Target, a YceI family protein from Bacteroidota: MKNLKSIALALVVVLSTSSVTAQTKKINTTTSTIEWLAKKVTGKHNGTVNFKDGALIFKGKKLTGGTFTVDMPTLTSTDLTGEYLGKLNGHLKSEDFFSTEKFPTAKLVFKKIGTKSPNVYTVMADLTIKGITNPITFDMTVSGNTAATTFMVDRTKYDIKYNSKSFFESIGDKAIYDDFELKVNLKF

Starting design, a 68-residue minibinder: QDFFGPAPKEELEAMSIEGLEDQLEDLRAARKANEEEGDKKLEKLLSKQIAAHEARLREARREARRRQ

Co-folded model of the target and the binder:
């Protein structure tokens, strides 16, 4: 009698502790957002780019992975309108910048994840833009079915060129910002 | 046209009134900060950009009043 109850309790406990499996949670690409901000000494531009797909991987409540694909042709400014918006977007998509015809996707893959605080992870990831891969580190907050992060990207690591080289040579590096900011909100 | 260069007239014409006001605030702050550094080339660039933004902002406000 006592041994049968103890065996049944031990079996239930073992089954409960052994049932943690990885869960892949796809993002909603319509409601998940990427906002970009690029500063220059004479002002700033901001805009959006869309996810093509993406997923987070959890074991229980713990974030253990992530993979994301960005639809680079959807890159646009949102601070400008009309014909000039078309020219700016054309420049951003050109071979000197993102070369989106040749490289229609950018990718980010989580490589190492640490817990910083409750619901906040430090993520080391590989970011691929224009076929060039570099490591990046950022903090990500996960709350329920949402995640959020903001981080800087050094565009010079991805062969993103200036078009007005002679102008910037005349005023030096003070007029040039190498970083752009990404604000990412995931829904999953 | 250079995405990172100074704003040409066509860029200013493509901006909203709110966008022009925000950029002008940043330009004035940058000019004030540059007065402490003493960079004369950058001072000329910022003053030219401020004047262009101010001129466009006046025009955009007149256009908005005519449209109601």
């Amino acid at each position: 009698m006592k041994n049968l109850k103890s065996i049944a309790l031990a079996l239930v406990v073992v089954l409960s502790t052994s049932s943690v499996t990885a869960q892949t949670k796809k993002i909603n690409t319509t409601t998940s957002t990427i906002e970009w901000l690029a500063k220059k000494v004479t002002g700033k531009h901001n805009g959006t780019v869309n996810f093509k797909d993406g997923a987070l991987i959890f074991k229980g409540k713990k974030l253990t992975g992530g993979t994301f694909t960005v639809d680079m042709p959807t890159l646009t400014s949102t601070d400008l309108t009309g014909e000039y918006l078309g020219k700016l977007n054309g420049h951003l998509k050109s071979e000197d910048f993102f070369s989106t015809e040749k490289f229609p996707t950018a990718k980010l893959v989580f490589k190492k994840i640490g817990t910083k605080s409750p619901n906040v992870y430090t993520v080391m990831a590989d970011l691929t833009i224009k076929g060039i891969t570099n490591p990046i580190t950022f903090d990500m907050t996960v709350s329920g079915n949402t995640a959020a992060t903001t981080f800087m990207v050094d565009r010079t690591k991805y062969d993103i060129k200036y078009n007005s080289k002679s102008f910037f040579e005349s005023i030096g590096d003070k007029a040039i910002y190498d970083d752009f900011e990404l604000k990412v909100n995931l829904k999953f | 046209q250079d995405f990172f260069g100074p704003a040409p007239k066509e860029e200013l014409e493509a901006m909203s009134i709110e966008g022009l006001e925000d950029q002008l605030e940043d330009l004035r702050a940058a000019r004030k900060a540059n007065e402490e550094e003493g960079d004369k080339k950058l001072e000329k660039l910022l003053s030219k950009q401020i004047a262009a933004h101010e001129a466009r902002l006046r025009e955009a406000r007149r256009e908005a009043r005519r449209r109601q």

The site combined a strand region of the target (A38 to N46), its helical residues Y84, L88 and L92, and loops bearing F97, Y162 and F167. The binder met it with an N-terminal loop and three helices. All structures and outcomes here were computed, and none rests on a binding measurement.

## Mutant 1: F3I+Q49N

Binder F3 lay against target W36, A38, H45, L88, L92 and F97, while binder Q49 touched target T42. The mutant scored far below the starting design, the first incumbent. It had no reliable pose. Isoleucine may have filled this largely hydrophobic pocket poorly, though Q49N could also have contributed.

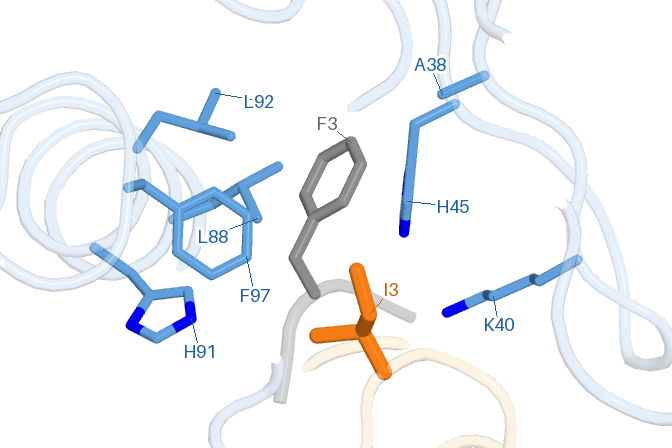
F3I, laid onto the earlier pose near target H45, L88 and F97, with the old side chain gray, the new orange and target residues blue. Only one of the repeated predictions is pictured each time, with dashes for its possible hydrogen bonds; the text goes by what most predictions agree on, which may be fewer bonds.

## Mutant 2: F3M+F4W+A7I

Beside F3, binder F4 contacted target F97, R155 and Y162, and binder A7 grazed target T42. This combination also scored far below the incumbent. No dependable pose emerged, and the loss could not be assigned among the three loop edits.

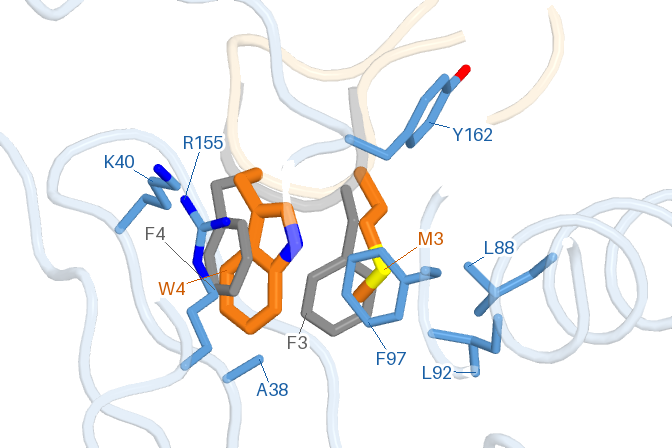
F3M and F4W near target L88, F97 and Y162.

## Mutant 3: G19A+K41N

Binder G19, in helix 2, had no lasting target contact, and binder K41, in helix 3, only brushed target S170 and I171. The pair scored below the incumbent. Its placement was uncertain, which such sparse contacts did not explain.

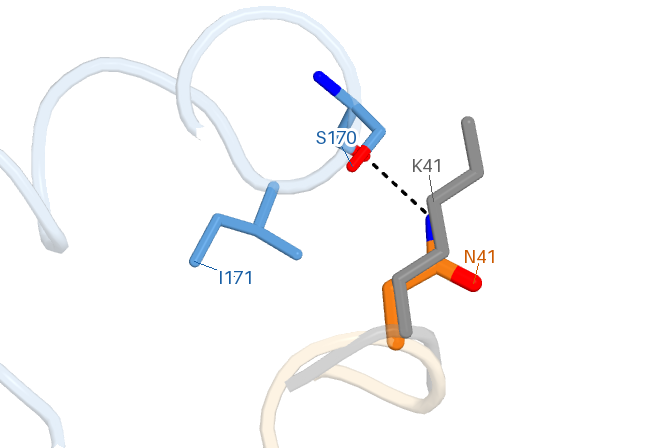
K41N near target S170 and I171.

## Mutant 4: P8T+E10K+D26F

Binder P8 and E10 both rested on target Y84, and D26, in helix 2, formed a salt bridge with target K44. The mutant scored far above the incumbent and replaced it.

The pose shifted. Binder F26 lay across target K39, G43 and K44, where glycine and the aliphatic lysine stems plausibly offered a ring a flat bed. Binder T8 made no steady contact, while K10 and Q1 touched target Y84. Binder D2 traded target N163 and S164 for a salt bridge with K174, and binder P6 left target F167. No single edit could be credited.

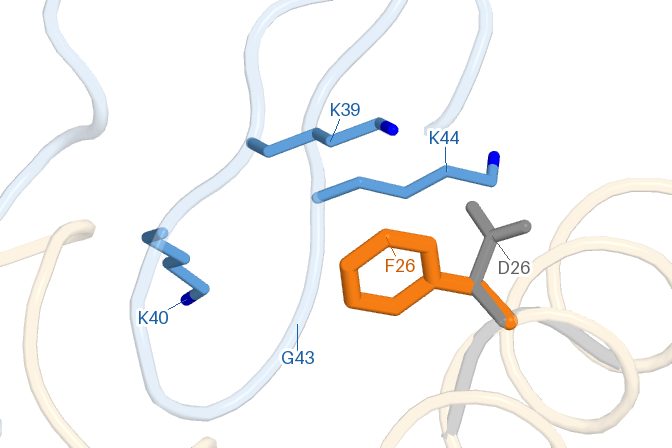
D26F near target K39, G43 and K44, with the old binder laid onto the new pose.

## Mutant 5: D2I

Binder D2, in the N-terminal loop, now paired with target K174. With isoleucine there, the design scored far below the incumbent. The pose became unreliable, probably because a hydrocarbon side chain could form neither salt bridges nor hydrogen bonds in these polar surroundings.

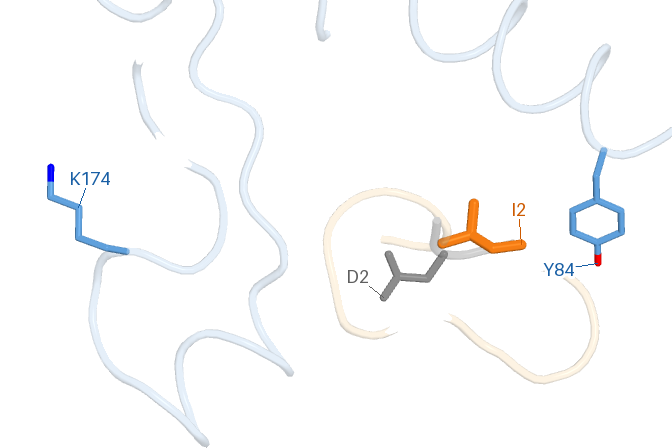
D2I near target Y84 and K174.

## Mutant 6: K41N

Binder K41 had no persistent target contact in this pose. The edit scored above the incumbent and was carried forward. N41 made no steady contact either, and binder F4 lost target L88, so the contacts left the gain unexplained. Mutant 3's loss may have reflected G19A or its different background.

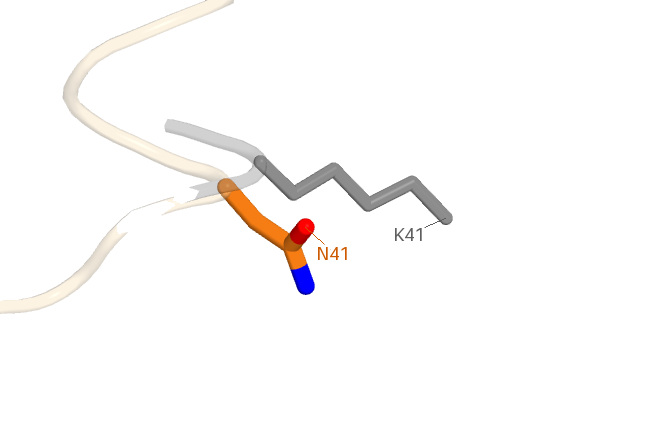
K41N, with no target residue close enough to draw.

## Mutant 7: F3V+G5D+E11A

Binder F3 now sat against target L80, Y84, K87 and L88. The backbone of binder G5 hydrogen-bonded to target K40 and T42, and binder E11 formed a salt bridge with K40. The mutant scored far below the incumbent and could not be placed with confidence. Lost ring packing, a crowded loop backbone and the missing charge pair were all possible causes.

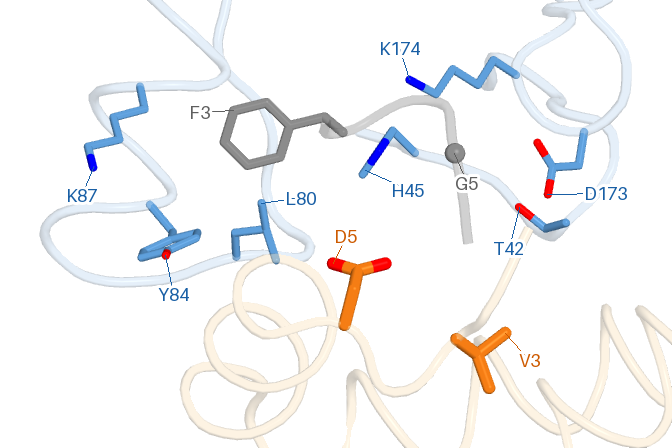
F3V and G5D, laid onto the earlier pose near target T42, H45, L80 and Y84.

## Mutant 8: F4W+L46I

Binder F4 occupied a pocket of target H45, H91, F97, Y162 and I176, while binder L46, in helix 3, skimmed target V41 and T42. Scoring above the incumbent, this pair took its place.

W4 kept those pocket contacts, reached target A38 and K40, and hydrogen-bonded to H91. Binder F3 gained packing on target H45, while I46 only grazed target V41. The indole's larger surface and NH donor seemed the likelier source of the gain.

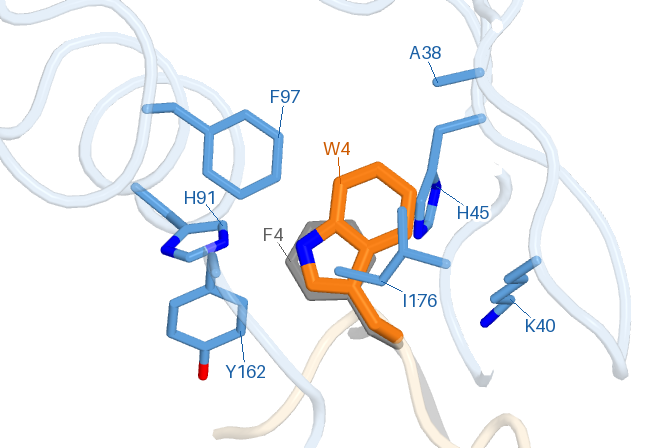
F4W among target A38, H45, H91, F97 and Y162.

## Mutant 9: W4F

Binder W4 spanned the pocket from target A38 to H91. Reverting it, with I46 retained, scored far below the incumbent. Phenylalanine stayed in the pocket but lost A38 and the H91 hydrogen bond, and binder F3 lost its packing on target H45. This isolated tryptophan's contribution and supported a role for both its reach and its donor.

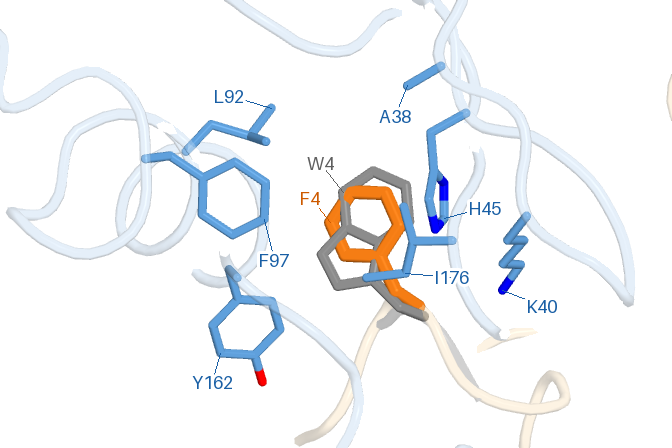
W4F near target A38, H45, F97 and Y162.

## Mutant 10: W4D

Aspartate replaced the binder indole that lay among target H45, H91, F97 and I176. The result scored far below the incumbent. D4 touched only target Y162. Binder E11 lost its salt bridge to target K40, although binder P6 gained target T42. A short, charged side chain presumably left the pocket largely empty.

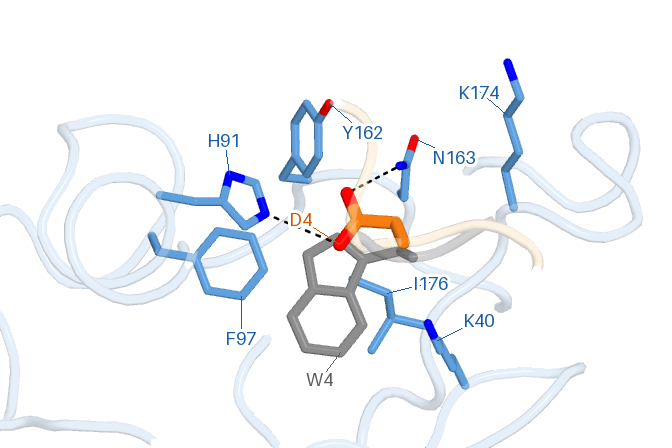
W4D near target K40, H91, F97 and Y162.

## Mutant 11: P6N+F26W

Binder P6 was again resting on target F167, and F26 covered target K39, G43 and K44. Together the edits scored far below the incumbent.

W26 kept the same partners, and N6 hydrogen-bonded to target T42. Binder D2 regained target K174, but binder G5 lost its backbone bond to T42 and F3 its packing on target H45. Removing proline may have loosened the loop, though the larger ring at 26 was not ruled out.

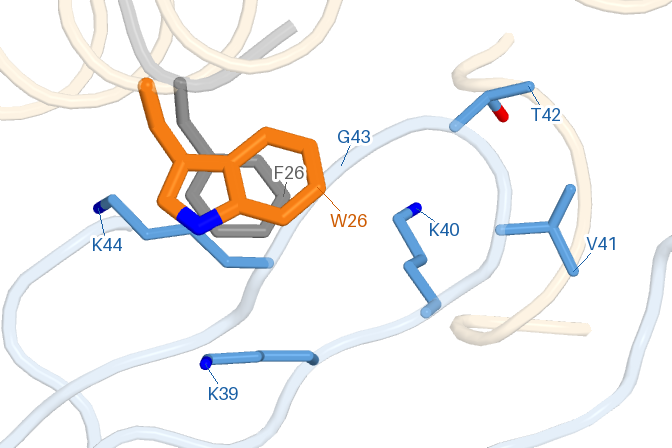
F26W near target K39, G43 and K44.

## Mutant 12: F3Y+Q49R

Binder F3 was enclosed by target H45, L80, Y84, K87, L88 and H91, and binder Q49 lay on target T42. This mutant scored far below the incumbent, with no trustworthy pose. Burying a hydroxyl may have been costly, or arginine may have suited the lysine-rich target surface poorly.

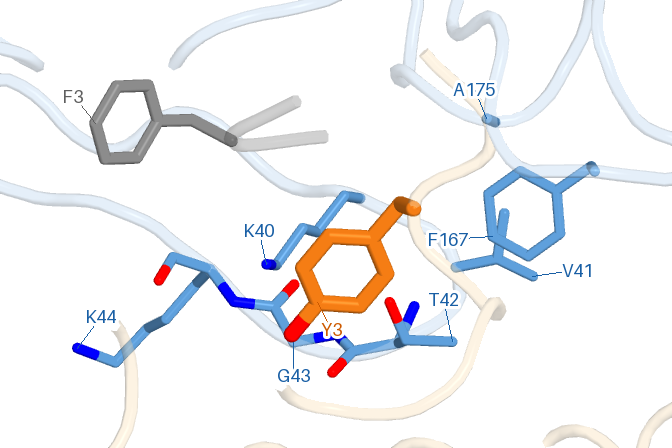
F3Y, laid onto the earlier pose near target K40, T42 and F167.

## Mutant 13: K10E

Binder K10, in helix 1, leaned on target Y84. The reversion scored about level with the incumbent, which stayed. E10 touched Y84 too, and binder P6 picked up target T42. Either side chain's aliphatic stem apparently served, suggesting that E10K had contributed little to mutant 4.

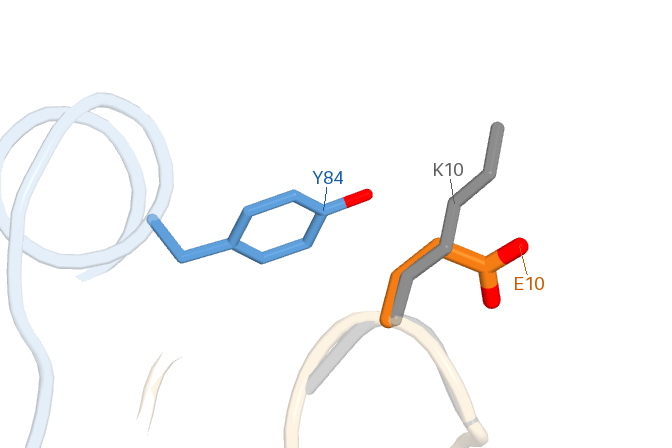
K10E beside target Y84.

## Mutant 14: W4H

Binder W4 packed in its pocket and donated a hydrogen bond to target H91. Histidine scored far below the incumbent. No reliable pose remained. Imidazole can also donate a hydrogen bond, so its smaller, more polar ring was the likely shortcoming.

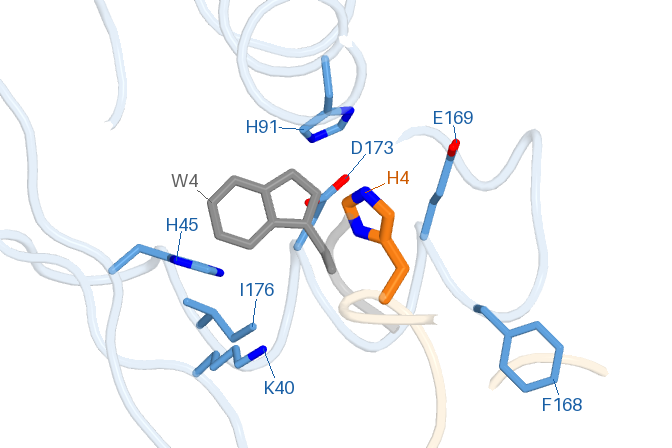
W4H near target K40, H45, H91 and I176.

## Mutant 15: Q49E

Binder Q49, in helix 3, packed against target T42. Glutamate scored neither appreciably above nor below the incumbent and was not kept. E49 preserved the contact, which apparently tolerated a negative charge on a side chain of similar shape.

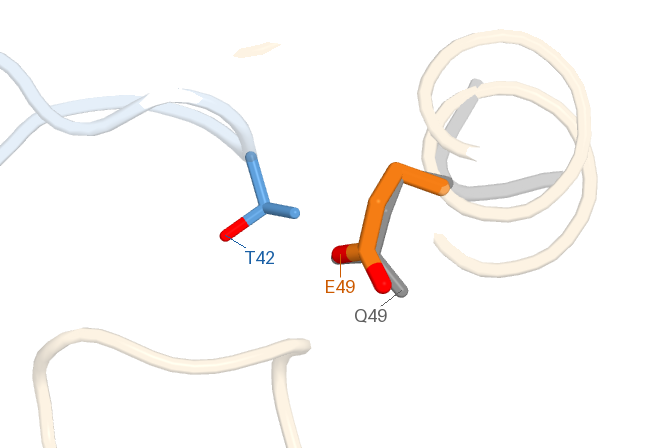
Q49E beside target T42.

## Mutant 16: A14V+Q23K

Binder A14 touched target Y84 and hydrogen-bonded through its backbone to target T81. Binder Q23 hydrogen-bonded to the backbone of target K44. The double edit scored far below the incumbent, and its pose was uncertain. Branched valine may have crowded the close approach to T81, or lysine may have been repelled by K44.

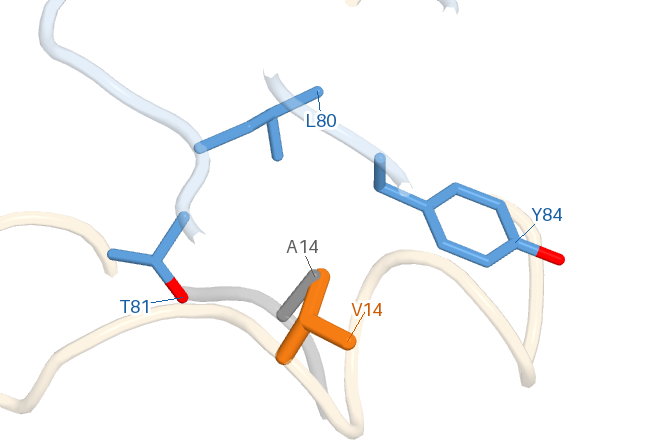
A14V, laid onto the earlier pose near target L80, T81 and Y84.

## Mutant 17: W4F+K10E+F26D

Binder W4 filled the pocket beside target H91, K10 touched target Y84, and F26 covered target K39, G43 and K44. Reverting all three scored far below the incumbent and left no dependable pose. W4F alone had caused a large drop but retained a pose, while K10E had been neutral. That hinted that F26 helped seat the binder, without isolating its effect.

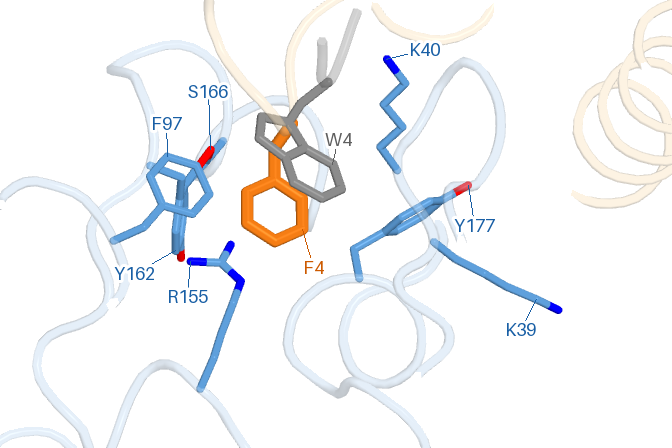
W4F near target K40, F97, R155 and Y162.

## The final design

Mutant 8 was the best overall, carrying F4W+P8T+E10K+D26F+K41N+L46I. It scored far above the starting design, and its interface was predicted with confidence.

Final sequence: QDFWGPATKKELEAMSIEGLEDQLEFLRAARKANEEEGDKNLEKLISKQIAAHEARLREARREARRRQ

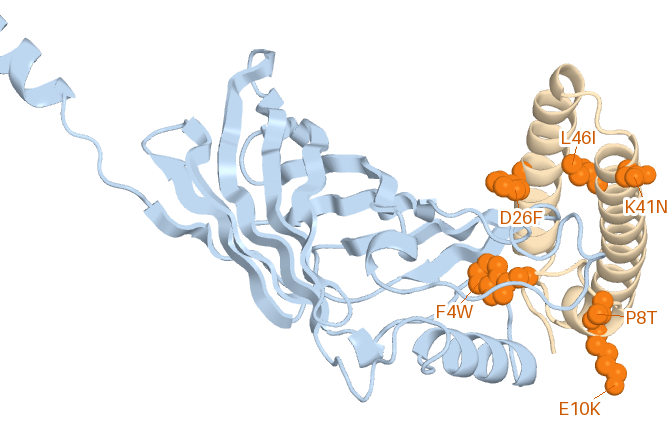
The final complex, with the target pale blue, the binder pale orange and side chains that differ from the start as orange spheres.

The predictions favored an interface built around the binder's N-terminal loop. The clearest preference was tryptophan at position 4, filling the pocket of target A38, K40, H45, H91, F97, Y162 and I176 and hydrogen-bonding to H91. Phenylalanine, histidine and aspartate all scored far below it. Position 2 favored aspartate over isoleucine, ending with hydrogen bonds to target S164 and S166.

Other preferences rested on combined edits. Binder F3 lay against target L80, Y84 and L88, and every mutant replacing it lost heavily. Binder F26 covered target K39, G43 and K44. The predictions also supported keeping binder G5 and A14 small for their backbone bonds, P6 on target F167, E11 paired with target K40, and Q23 bonded to the backbone of target K44.

Binder position 10 accepted lysine or glutamate, position 49 accepted glutamine or glutamate, and asparagine was preferred to lysine at 41 for reasons the contacts did not show. The changes to avoid, on these predictions, were shrinking or charging position 4, making position 2 hydrophobic and, less certainly, disturbing F3 or the loop residues G5 and P6.